# Mutating a minibinder against the AP complex sigma subunit

The target is the eukaryotic AP complex subunit sigma.

Target sequence: MIRFILLQNRQGKTRLAKYYVPLEDSEKHKVEGEVHRLVVNRDPKFTNFVEFRTHKVIYRRYAGLFFAICVDITDNELAYLECIHLFVEILDHFFSNVCELDLVFNFHKVYLILDEFILAGELQETSKKAIIERMGELEKLD

Starting binder sequence: PRHLSVRERRETFDLIARKAPDLSADEIMDFLFFMVRNGIPLDVPAMSPAEFNASAARFRREELQ

Predicted structure:
Amino acid sequence: MIRFILLQNRQGKTRLAKYYVPLEDSEKHKVEGEVHRLVVNRDPKFTNFVEFRTHKVIYRRYAGLFFAICVDITDNELAYLECIHLFVEILDHFFSNVCELDLVFNFHKVYLILDEFILAGELQETSKKAIIERMGELEKLD
Amino acid sequence: PRHLSVRERRETFDLIARKAPDLSADEIMDFLFFMVRNGIPLDVPAMSPAEFNASAARFRREELQ
């Protein structure tokens, strides 16, 4: 089960956050700082997952951003690494060369794309084609 | 249409830089995300000087202090 998803820049500023468990704002800030410290300077020779409290964080760097997913310690890391990869591929489809400026001006669309993958902390869709088609349908309703 | 072109997004960034010359490029990005999180429209050219200054003052107080 996914607990939260973060997109952070190298300085540790959270650019997108989705929490699937309720947390107080002060606790959210603590979590975001801890995740940043765990991943930002981690040796690239190490695996793309690390223990985080009683859970684990699966992460990947892309275009100056750190994509991090917090899941149960027993979850399969490979499934969530593929999820991050797929999410990045879909962002590249819509934005060509994702940067922070694209994220902020397309904030709603990025969250809609994320919601096509994940419902209530459970991974749903794993087809790039299906998500792109559904995003096209959602834009027609907008 | 509500979607901004790449040029329009850059022009919005540059406009903030002119209206708040004390903000670094990183702080301008922080301000844009602050606006989104607080439901402030990113249509900076449509903001009155009073609206812009109020939003920027709130950002400085809450995020830079």
């Amino acid at each position: 089960m996914i607990r939260f998803i973060l997109l952070q820049n190298r300085q540790g500023k959270t650019r997108l956050a989705k929490y699937y468990v309720p947390l107080e704002d002060s606790e959210k800030h603590k979590v975001e700082g801890e995740v940043h410290r765990l991943v930002v300077n981690r040796d690239p020779k190490f695996t793309n997952f690390v223990e985080f409290r009683t859970h684990k964080v699966i992460y990947r760097r892309y275009a100056g951003l750190f994509f991090a997913i917090c899941v149960d310690i027993t979850d399969n890391e490979l499934a969530y690494l593929e999820c991050i990869h797929l999410f990045v591929e879909i962002l590249d489809h819509f934005f060509s060369n994702v940067c922070e400026l694209d994220l902020v001006f397309n904030f709603h669309k990025v969250y809609l794309i994320l919601d096509e993958f994940i419902l209530a902390g459970e991974l749903q869709e794993t087809s790039k084609k299906a998500i792109i088609e559904r995003m096209g349908e959602l834009e027609k309703l907008d | 249409p509500r979607h901004l072109s790449v040029r329009e997004r850059r022009e919005t960034f540059d406009l903030i830089a002119r209206k708040a010359p004390d903000l670094s490029a990183d702080e301008i990005m922080d301000f844009l995300f602050f606006m989104v999180r607080n439901g402030i429209p990113l249509d900076v050219p449509a903001m009155s000087p009073a609206e812009f200054n109020a939003s920027a003052a709130r950002f400085r107080r809450e995020e830079l202090q």

All structures and binding effects described here are computed rather than measured, so they may be mistaken.

## Val36→Ala + Leu42→Val

Problem: The binder's Val36, in helix 2, rests against target Phe107, and its loop residue Leu42 meets target Val104 and Phe105. What happens when both are shortened?

Solution: The variant ranks lower, so the starting design remains the current lead. No reliable bound structure emerges. Smaller side chains probably cover this hydrophobic patch less well, though the two effects cannot be separated.

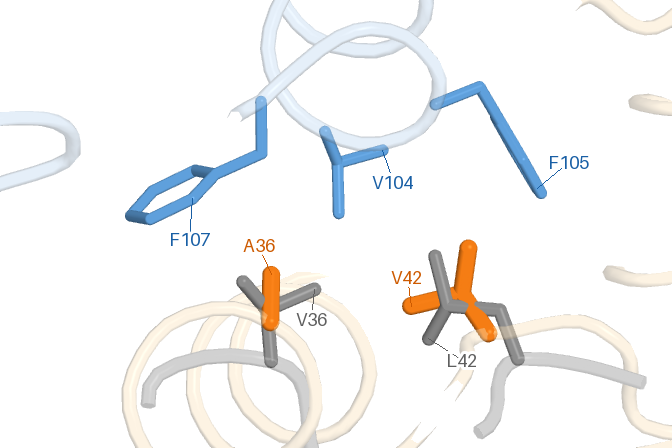
Leu42→Val and Val36→Ala near target Val104, Phe105 and Phe107, with old side chains in gray, new ones in orange and target residues in blue. In every panel, a dashed line is a polar contact in that particular model; the description keeps to bonds found in a majority of the models.

## Arg9→Val + Met29→Lys

Problem: Arg9, in binder helix 1, lies against target Leu101 and Phe105 and forms a salt bridge with Asp102. Met29, in helix 2, contacts target Glu100 and Leu101. How do valine and lysine compare?

Solution: The pair is predicted to be deleterious and is dropped. Its placement on the target is uncertain, but valine cannot form a salt bridge, and lysine would bring a charge near hydrophobic target Leu101. Either could be costly.

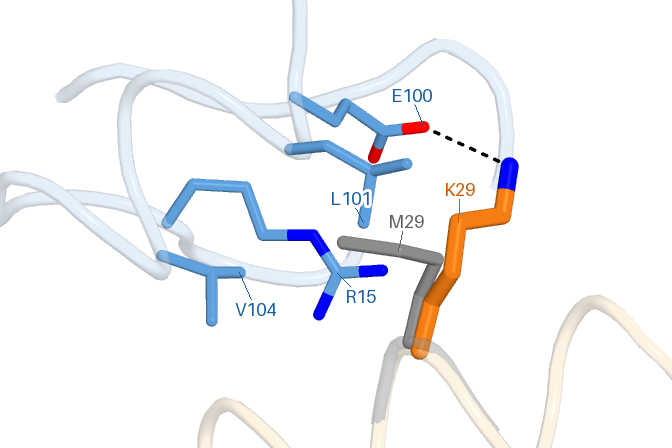
Met29→Lys with target Arg15, Glu100, Leu101 and Val104.

## Met29→Trp

Problem: The binder's flexible Met29 lies along target Glu100 and Leu101. What does a large aromatic side chain do here?

Solution: Tryptophan ranks lower, and methionine stays. The modelled complex is too uncertain to show new contacts. A rigid indole may fit poorly where methionine can bend to follow the surface.

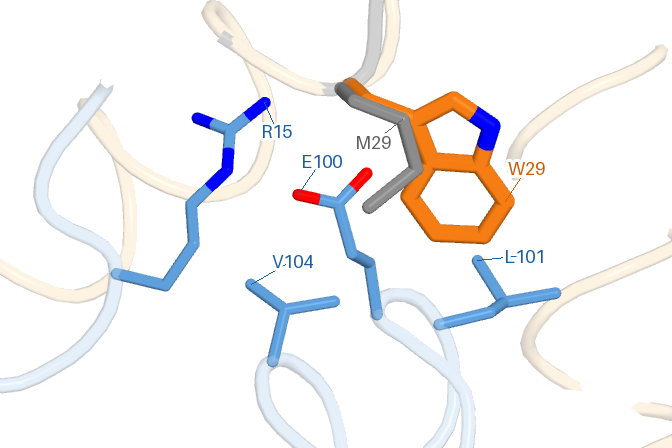
Met29→Trp, overlaid on the earlier design's pose, with target Arg15, Glu100, Leu101 and Val104.

## Val6→Lys

Problem: Val6, in binder helix 1, makes no consistent contact with the target. What follows from putting lysine there?

Solution: This variant ranks far higher and becomes the current lead. Lys6 hydrogen-bonds to the backbone of target Phe95, Ser96 and Asn97, leans on Ser96 and forms a salt bridge with Asp102. Its length and charge probably explain the gain: the ammonium group reaches backbone oxygens and an acidic side chain that short, nonpolar valine cannot engage.

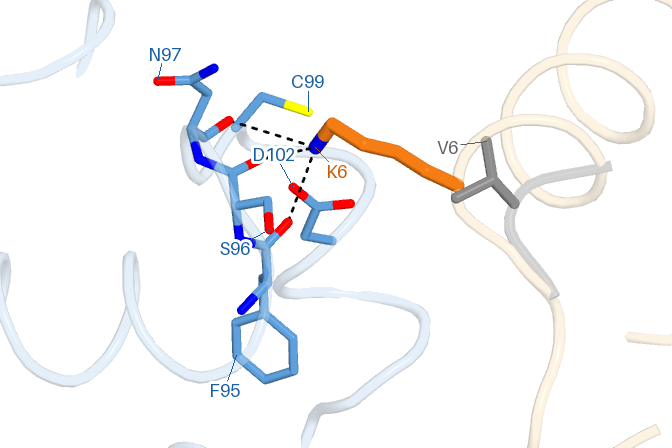
Val6→Lys with target Phe95, Ser96, Asn97, Cys99 and Asp102.

## Asp30→Glu

Problem: Asp30, in binder helix 2, sits against target Lys13 and forms salt bridges with Lys13 and Arg15. Does lengthening the acid matter?

Solution: The mutation is predicted to destabilize the complex and is not kept. Glu30 still touches target Lys13 but pairs its charge only with Arg15, and binder Phe33 loses contact with target Phe107. The extra methylene seems to place the carboxylate less favorably.

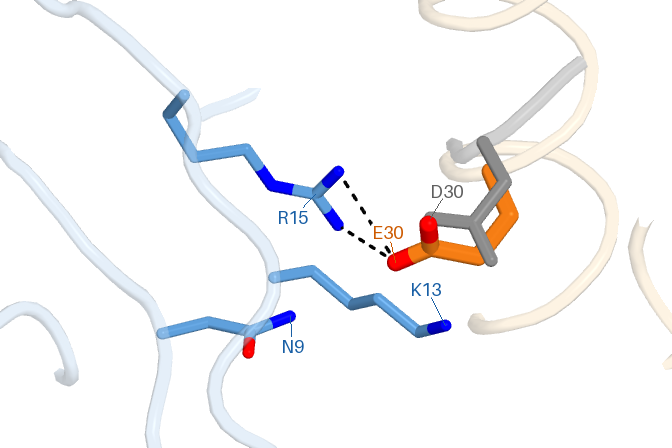
Asp30→Glu with target Asn9, Lys13 and Arg15.

## Asp26→Glu + Asp30→Pro

Problem: In binder helix 2, Asp26 only grazes target Gln11 and Arg15, while Asp30 pairs with target Lys13 and Arg15. What is the effect of glutamate and proline, respectively?

Solution: The variant ranks far below the current lead, with no dependable binding geometry. Proline is a plausible cause, since it removes the charge and lacks the backbone NH that a helix uses for hydrogen bonding. Glu26 may also contribute.

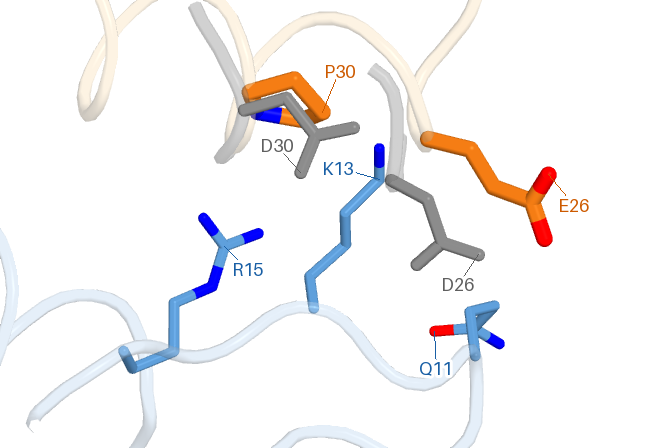
Asp30→Pro and Asp26→Glu with target Gln11, Lys13 and Arg15.

## Asp26→Glu + Leu42→His

Problem: Binder Asp26 lies at the fringe of target Gln11 and Arg15, and in the current lead Leu42 contacts target Phe105. How does a longer acid at 26 fare alongside histidine at 42?

Solution: This combination is predicted to be strongly deleterious and is set aside. Its contacts cannot be assigned reliably. Polar histidine may suit the hydrophobic patch poorly, but Glu26, shared with the previous variant, cannot be ruled out.

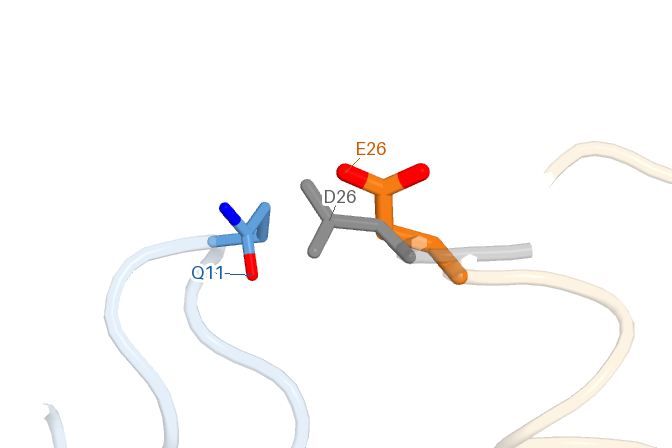
Asp26→Glu beside target Gln11.

## Met29→Asp

Problem: In the current lead, Met29 touches target Glu100, Leu101 and Val104. What if it becomes aspartate?

Solution: A large destabilization is predicted, so Met29 is retained. No trustworthy bound arrangement is found. Aspartate would plausibly give up nonpolar contact while putting a negative charge near target Glu100.

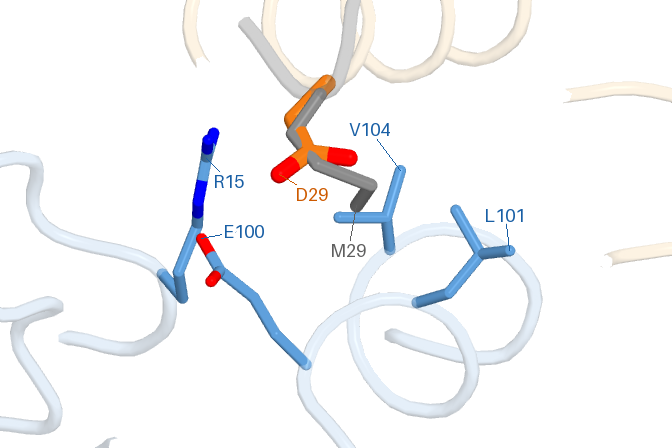
Met29→Asp with target Arg15, Glu100, Leu101 and Val104.

## Lys6→Val + Thr12→Ile

Problem: Binder Lys6 engages the target backbone from Phe95 to Asn97, along with Asp102. Thr12, also in helix 1, meets target Phe105. Where does a variant with Val6 and Ile12 rank?

Solution: It ranks far lower, leaving the current lead in place. Val6 has no lasting contact, Ile12 still meets target Phe105, and binder Phe33 gains a contact with target Leu103. Losing lysine probably dominates, given its large effect when introduced alone. The effect of Ile12 itself is unresolved.

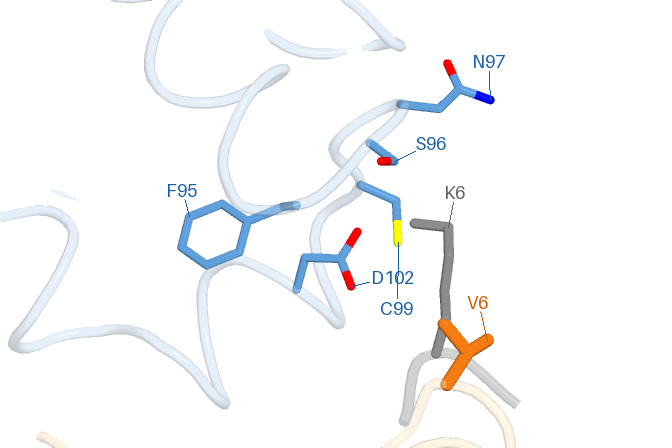
Lys6→Val with target Phe95, Ser96, Asn97, Cys99 and Asp102.

## Leu4→Pro + Asp26→Asn

Problem: Leu4, in the binder's opening loop, rests on target Phe105, while binder Asp26 brushes target Gln11 and Arg15. What do proline and asparagine change?

Solution: Together they are predicted to be neutral, and the current lead is unchanged. Both new residues keep their predecessors' contacts. Binder Val36 picks up target Val104, while binder Leu32 loses target Phe105. The loop apparently tolerates proline, and the charge at 26 seems dispensable, although opposing effects could cancel.

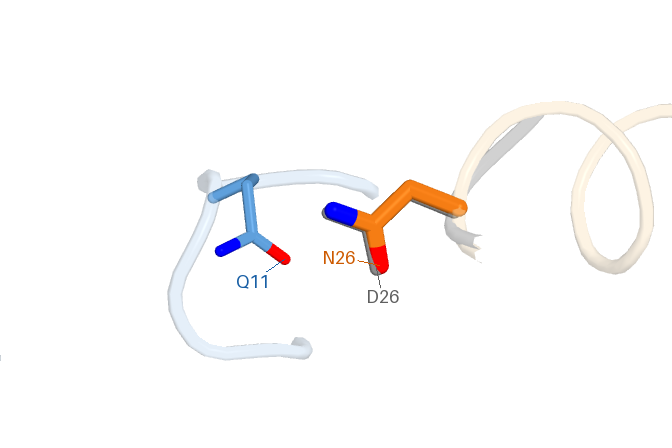
Asp26→Asn beside target Gln11.

## Phe33→Ile

Problem: Phe33, in binder helix 2, lies against target Arg15, Val104 and Phe107. How does a branched aliphatic side chain compare with the ring?

Solution: Isoleucine ranks lower and is not adopted. It keeps target Val104 and Phe107 but no longer reaches Arg15, and binder Lys6 loses its hydrogen bond to target Phe95. Binder Asp26 gains a hydrogen bond to target Asn9, contact with Lys13 and a salt bridge with Arg15, yet these apparently cannot make up for the ring's reach.

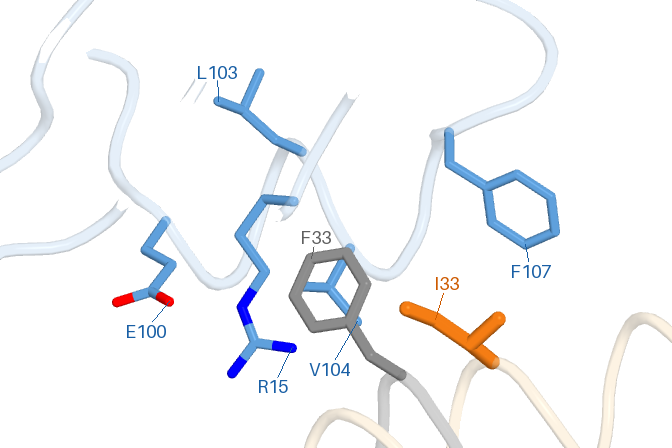
Phe33→Ile with target Arg15, Glu100, Leu103, Val104 and Phe107.

## Arg10→Tyr + Leu32→Phe

Problem: Arg10, in binder helix 1, skims target Leu101, and Leu32, in helix 2, contacts target Val104 and Phe105. What comes of making both aromatic?

Solution: The pair is predicted to destabilize the complex greatly and is discarded. Tyr10 settles against target Leu101, and Phe32 touches target Leu101, Val104 and Phe105. These added contacts do not explain the result; the bulky rings might disturb how the binder's helices fit together.

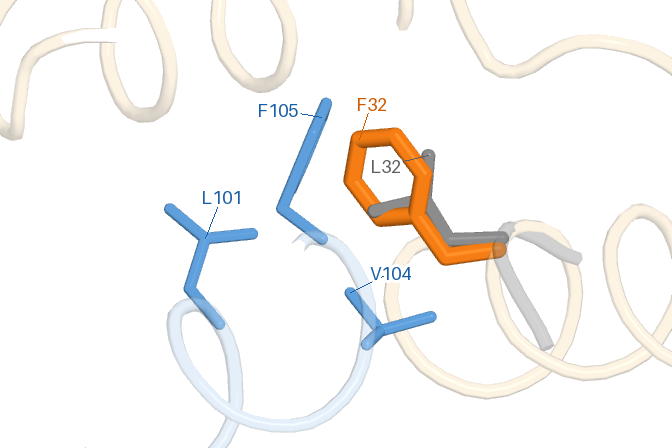
Leu32→Phe with target Leu101, Val104 and Phe105.

## Leu4→Val

Problem: The binder's loop residue Leu4 contacts target Phe105. What is expected of the smaller valine?

Solution: The mutation is predicted to be beneficial, and Val4 joins Lys6 in the current lead. Valine still meets target Phe105, while binder Leu32 loses its contact with that ring. The same loss accompanies the neutral Pro4 variant, so the contacts offer no clear reason for the gain.

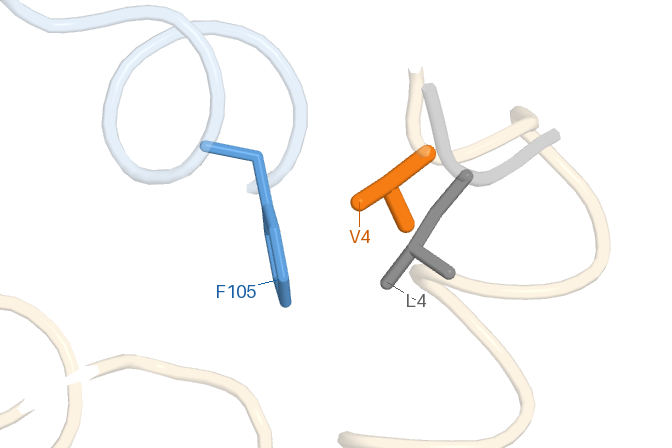
Leu4→Val beside target Phe105.

## Arg9→Lys + Phe33→Trp

Problem: Binder Arg9 touches target Leu101 and Phe105 and pairs with Asp102. Binder Phe33 meets target Arg15, Val104 and Phe107. How do a different base and a larger ring fare together?

Solution: The variant ranks higher, and both mutations enter the current lead. Lys9 preserves arginine's interactions and also lies closely against target Asp102. Trp33 keeps phenylalanine's partners, adds target Leu103 and hydrogen-bonds to target Glu100. The indole's broad face and NH group offer a plausible explanation, but neither mutation is tested alone.

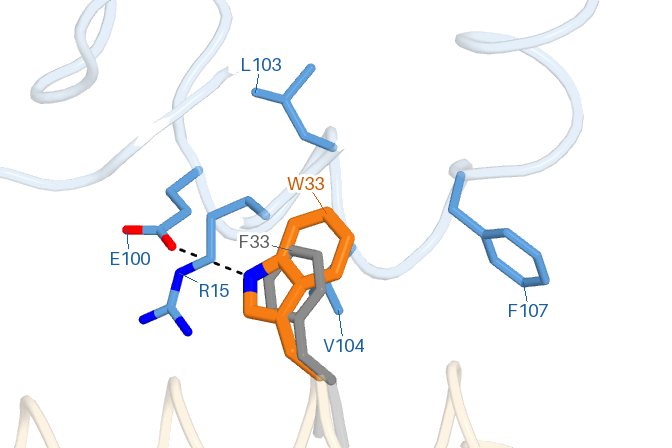
Phe33→Trp with target Arg15, Glu100, Leu103, Val104 and Phe107.

## Trp33→Leu

Problem: Binder Trp33 spans target Arg15, Leu103, Val104 and Phe107 and hydrogen-bonds to Glu100. What happens with leucine in its place?

Solution: Leucine ranks far lower, so tryptophan stays. Leu33 retains only target Val104 and Phe107. Binder Lys9 fits less closely against target Asp102, and binder Leu42 loses target Val104. As with Ile33, binder Asp26 gains interactions with target Asn9, Lys13 and Arg15 without offsetting the loss. Both aliphatic variants suggest that this site favors an aromatic ring.

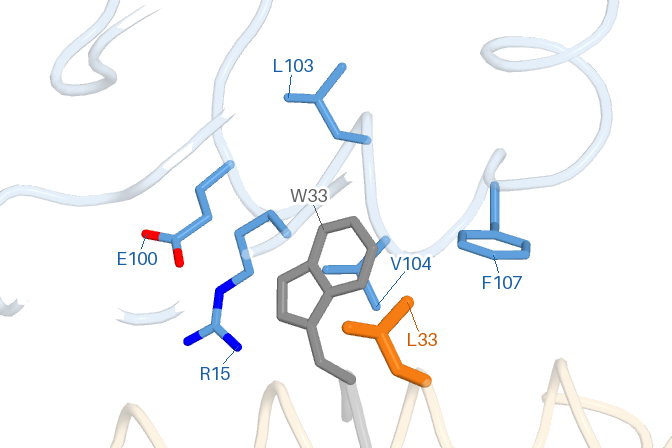
Trp33→Leu with target Arg15, Glu100, Leu103, Val104 and Phe107.

## Asp26→Ile + Leu32→Tyr

Problem: In the current lead, Asp26 makes glancing contact with target Gln11, and Leu32 sits against target Val104. What do isoleucine and tyrosine do at these helix 2 positions?

Solution: The prediction is strongly deleterious, and neither is kept. The binder's position is too uncertain to interpret. Both variants with a ring at 32 rank far lower, which suggests crowding, but each carries a second mutation that could be responsible.

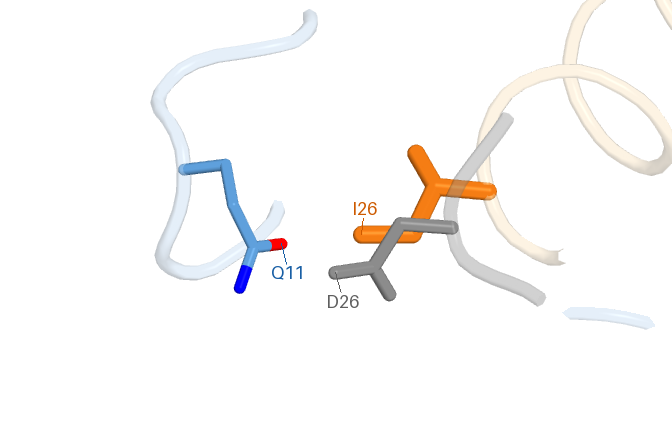
Asp26→Ile beside target Gln11.

## Leu42→Ala

Problem: From its binder loop, Leu42 now contacts target Val104 and Phe105. What is the effect of reducing its side chain to a methyl group?

Solution: Alanine is predicted to destabilize the complex markedly, so Leu42 remains. Ala42 scarcely reaches target Phe105. Elsewhere, binder Trp33 loses its hydrogen bond to target Glu100, Lys9 eases away from target Asp102, and Leu32 shifts from target Val104 to Phe105. Binder Met29 and Asp30 gain contacts with target Val104 and Lys13, respectively. Leucine probably both covers the hydrophobic patch and steadies neighboring interactions.

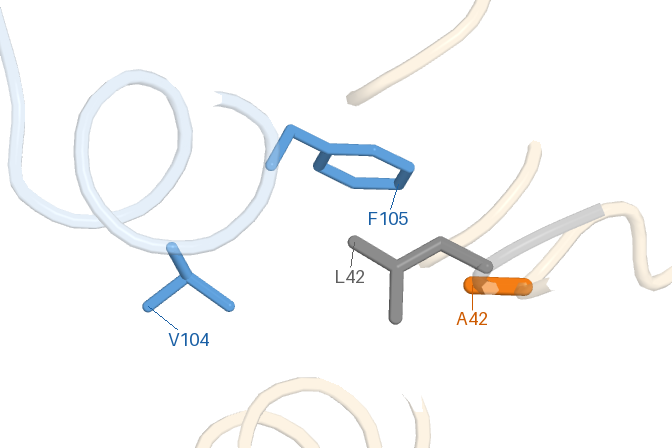
Leu42→Ala with target Val104 and Phe105.

## The resulting design and what the target favors

The best design overall carries Leu4→Val + Val6→Lys + Arg9→Lys + Phe33→Trp. It ranks far higher than the start, and its interface is predicted with confidence.

Final binder sequence: PRHVSKREKRETFDLIARKAPDLSADEIMDFLWFMVRNGIPLDVPAMSPAEFNASAARFRREELQ

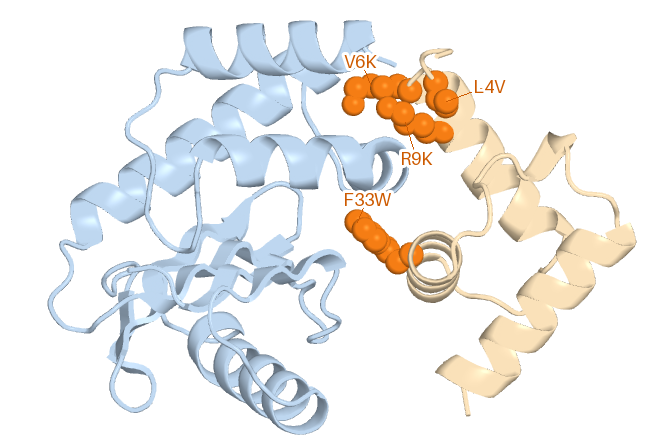
The whole final complex, with the target in pale blue, the binder in pale orange and side chains that differ from the start as orange spheres.

The predictions favor a binder that covers the target's hydrophobic Leu101, Leu103, Val104, Phe105 and Phe107 with side chains of suitable shape. That means an aromatic residue at binder position 33, tryptophan in the best design, with flexible methionine at 29 and leucine at 42. Valine is preferred to leucine at 4, and binder Thr12, Phe13, Leu32 and Val36 complete the contact surface.

Around this patch, the predictions favor well-placed charges. Lysine at binder position 6 has the clearest support, reaching the target backbone at Phe95 to Asn97 as well as Asp102. A basic residue at 9 also pairs with target Asp102, while aspartate at 30 pairs with target Arg15 and ranks above glutamate.

They disfavor isoleucine or leucine at 33, aspartate or tryptophan at 29, alanine at 42 and losing Lys6. Proline at 30 and aromatic rings at 32 also look unfavorable, although that evidence comes only from paired mutations. Added contacts alone do not ensure stronger predicted binding.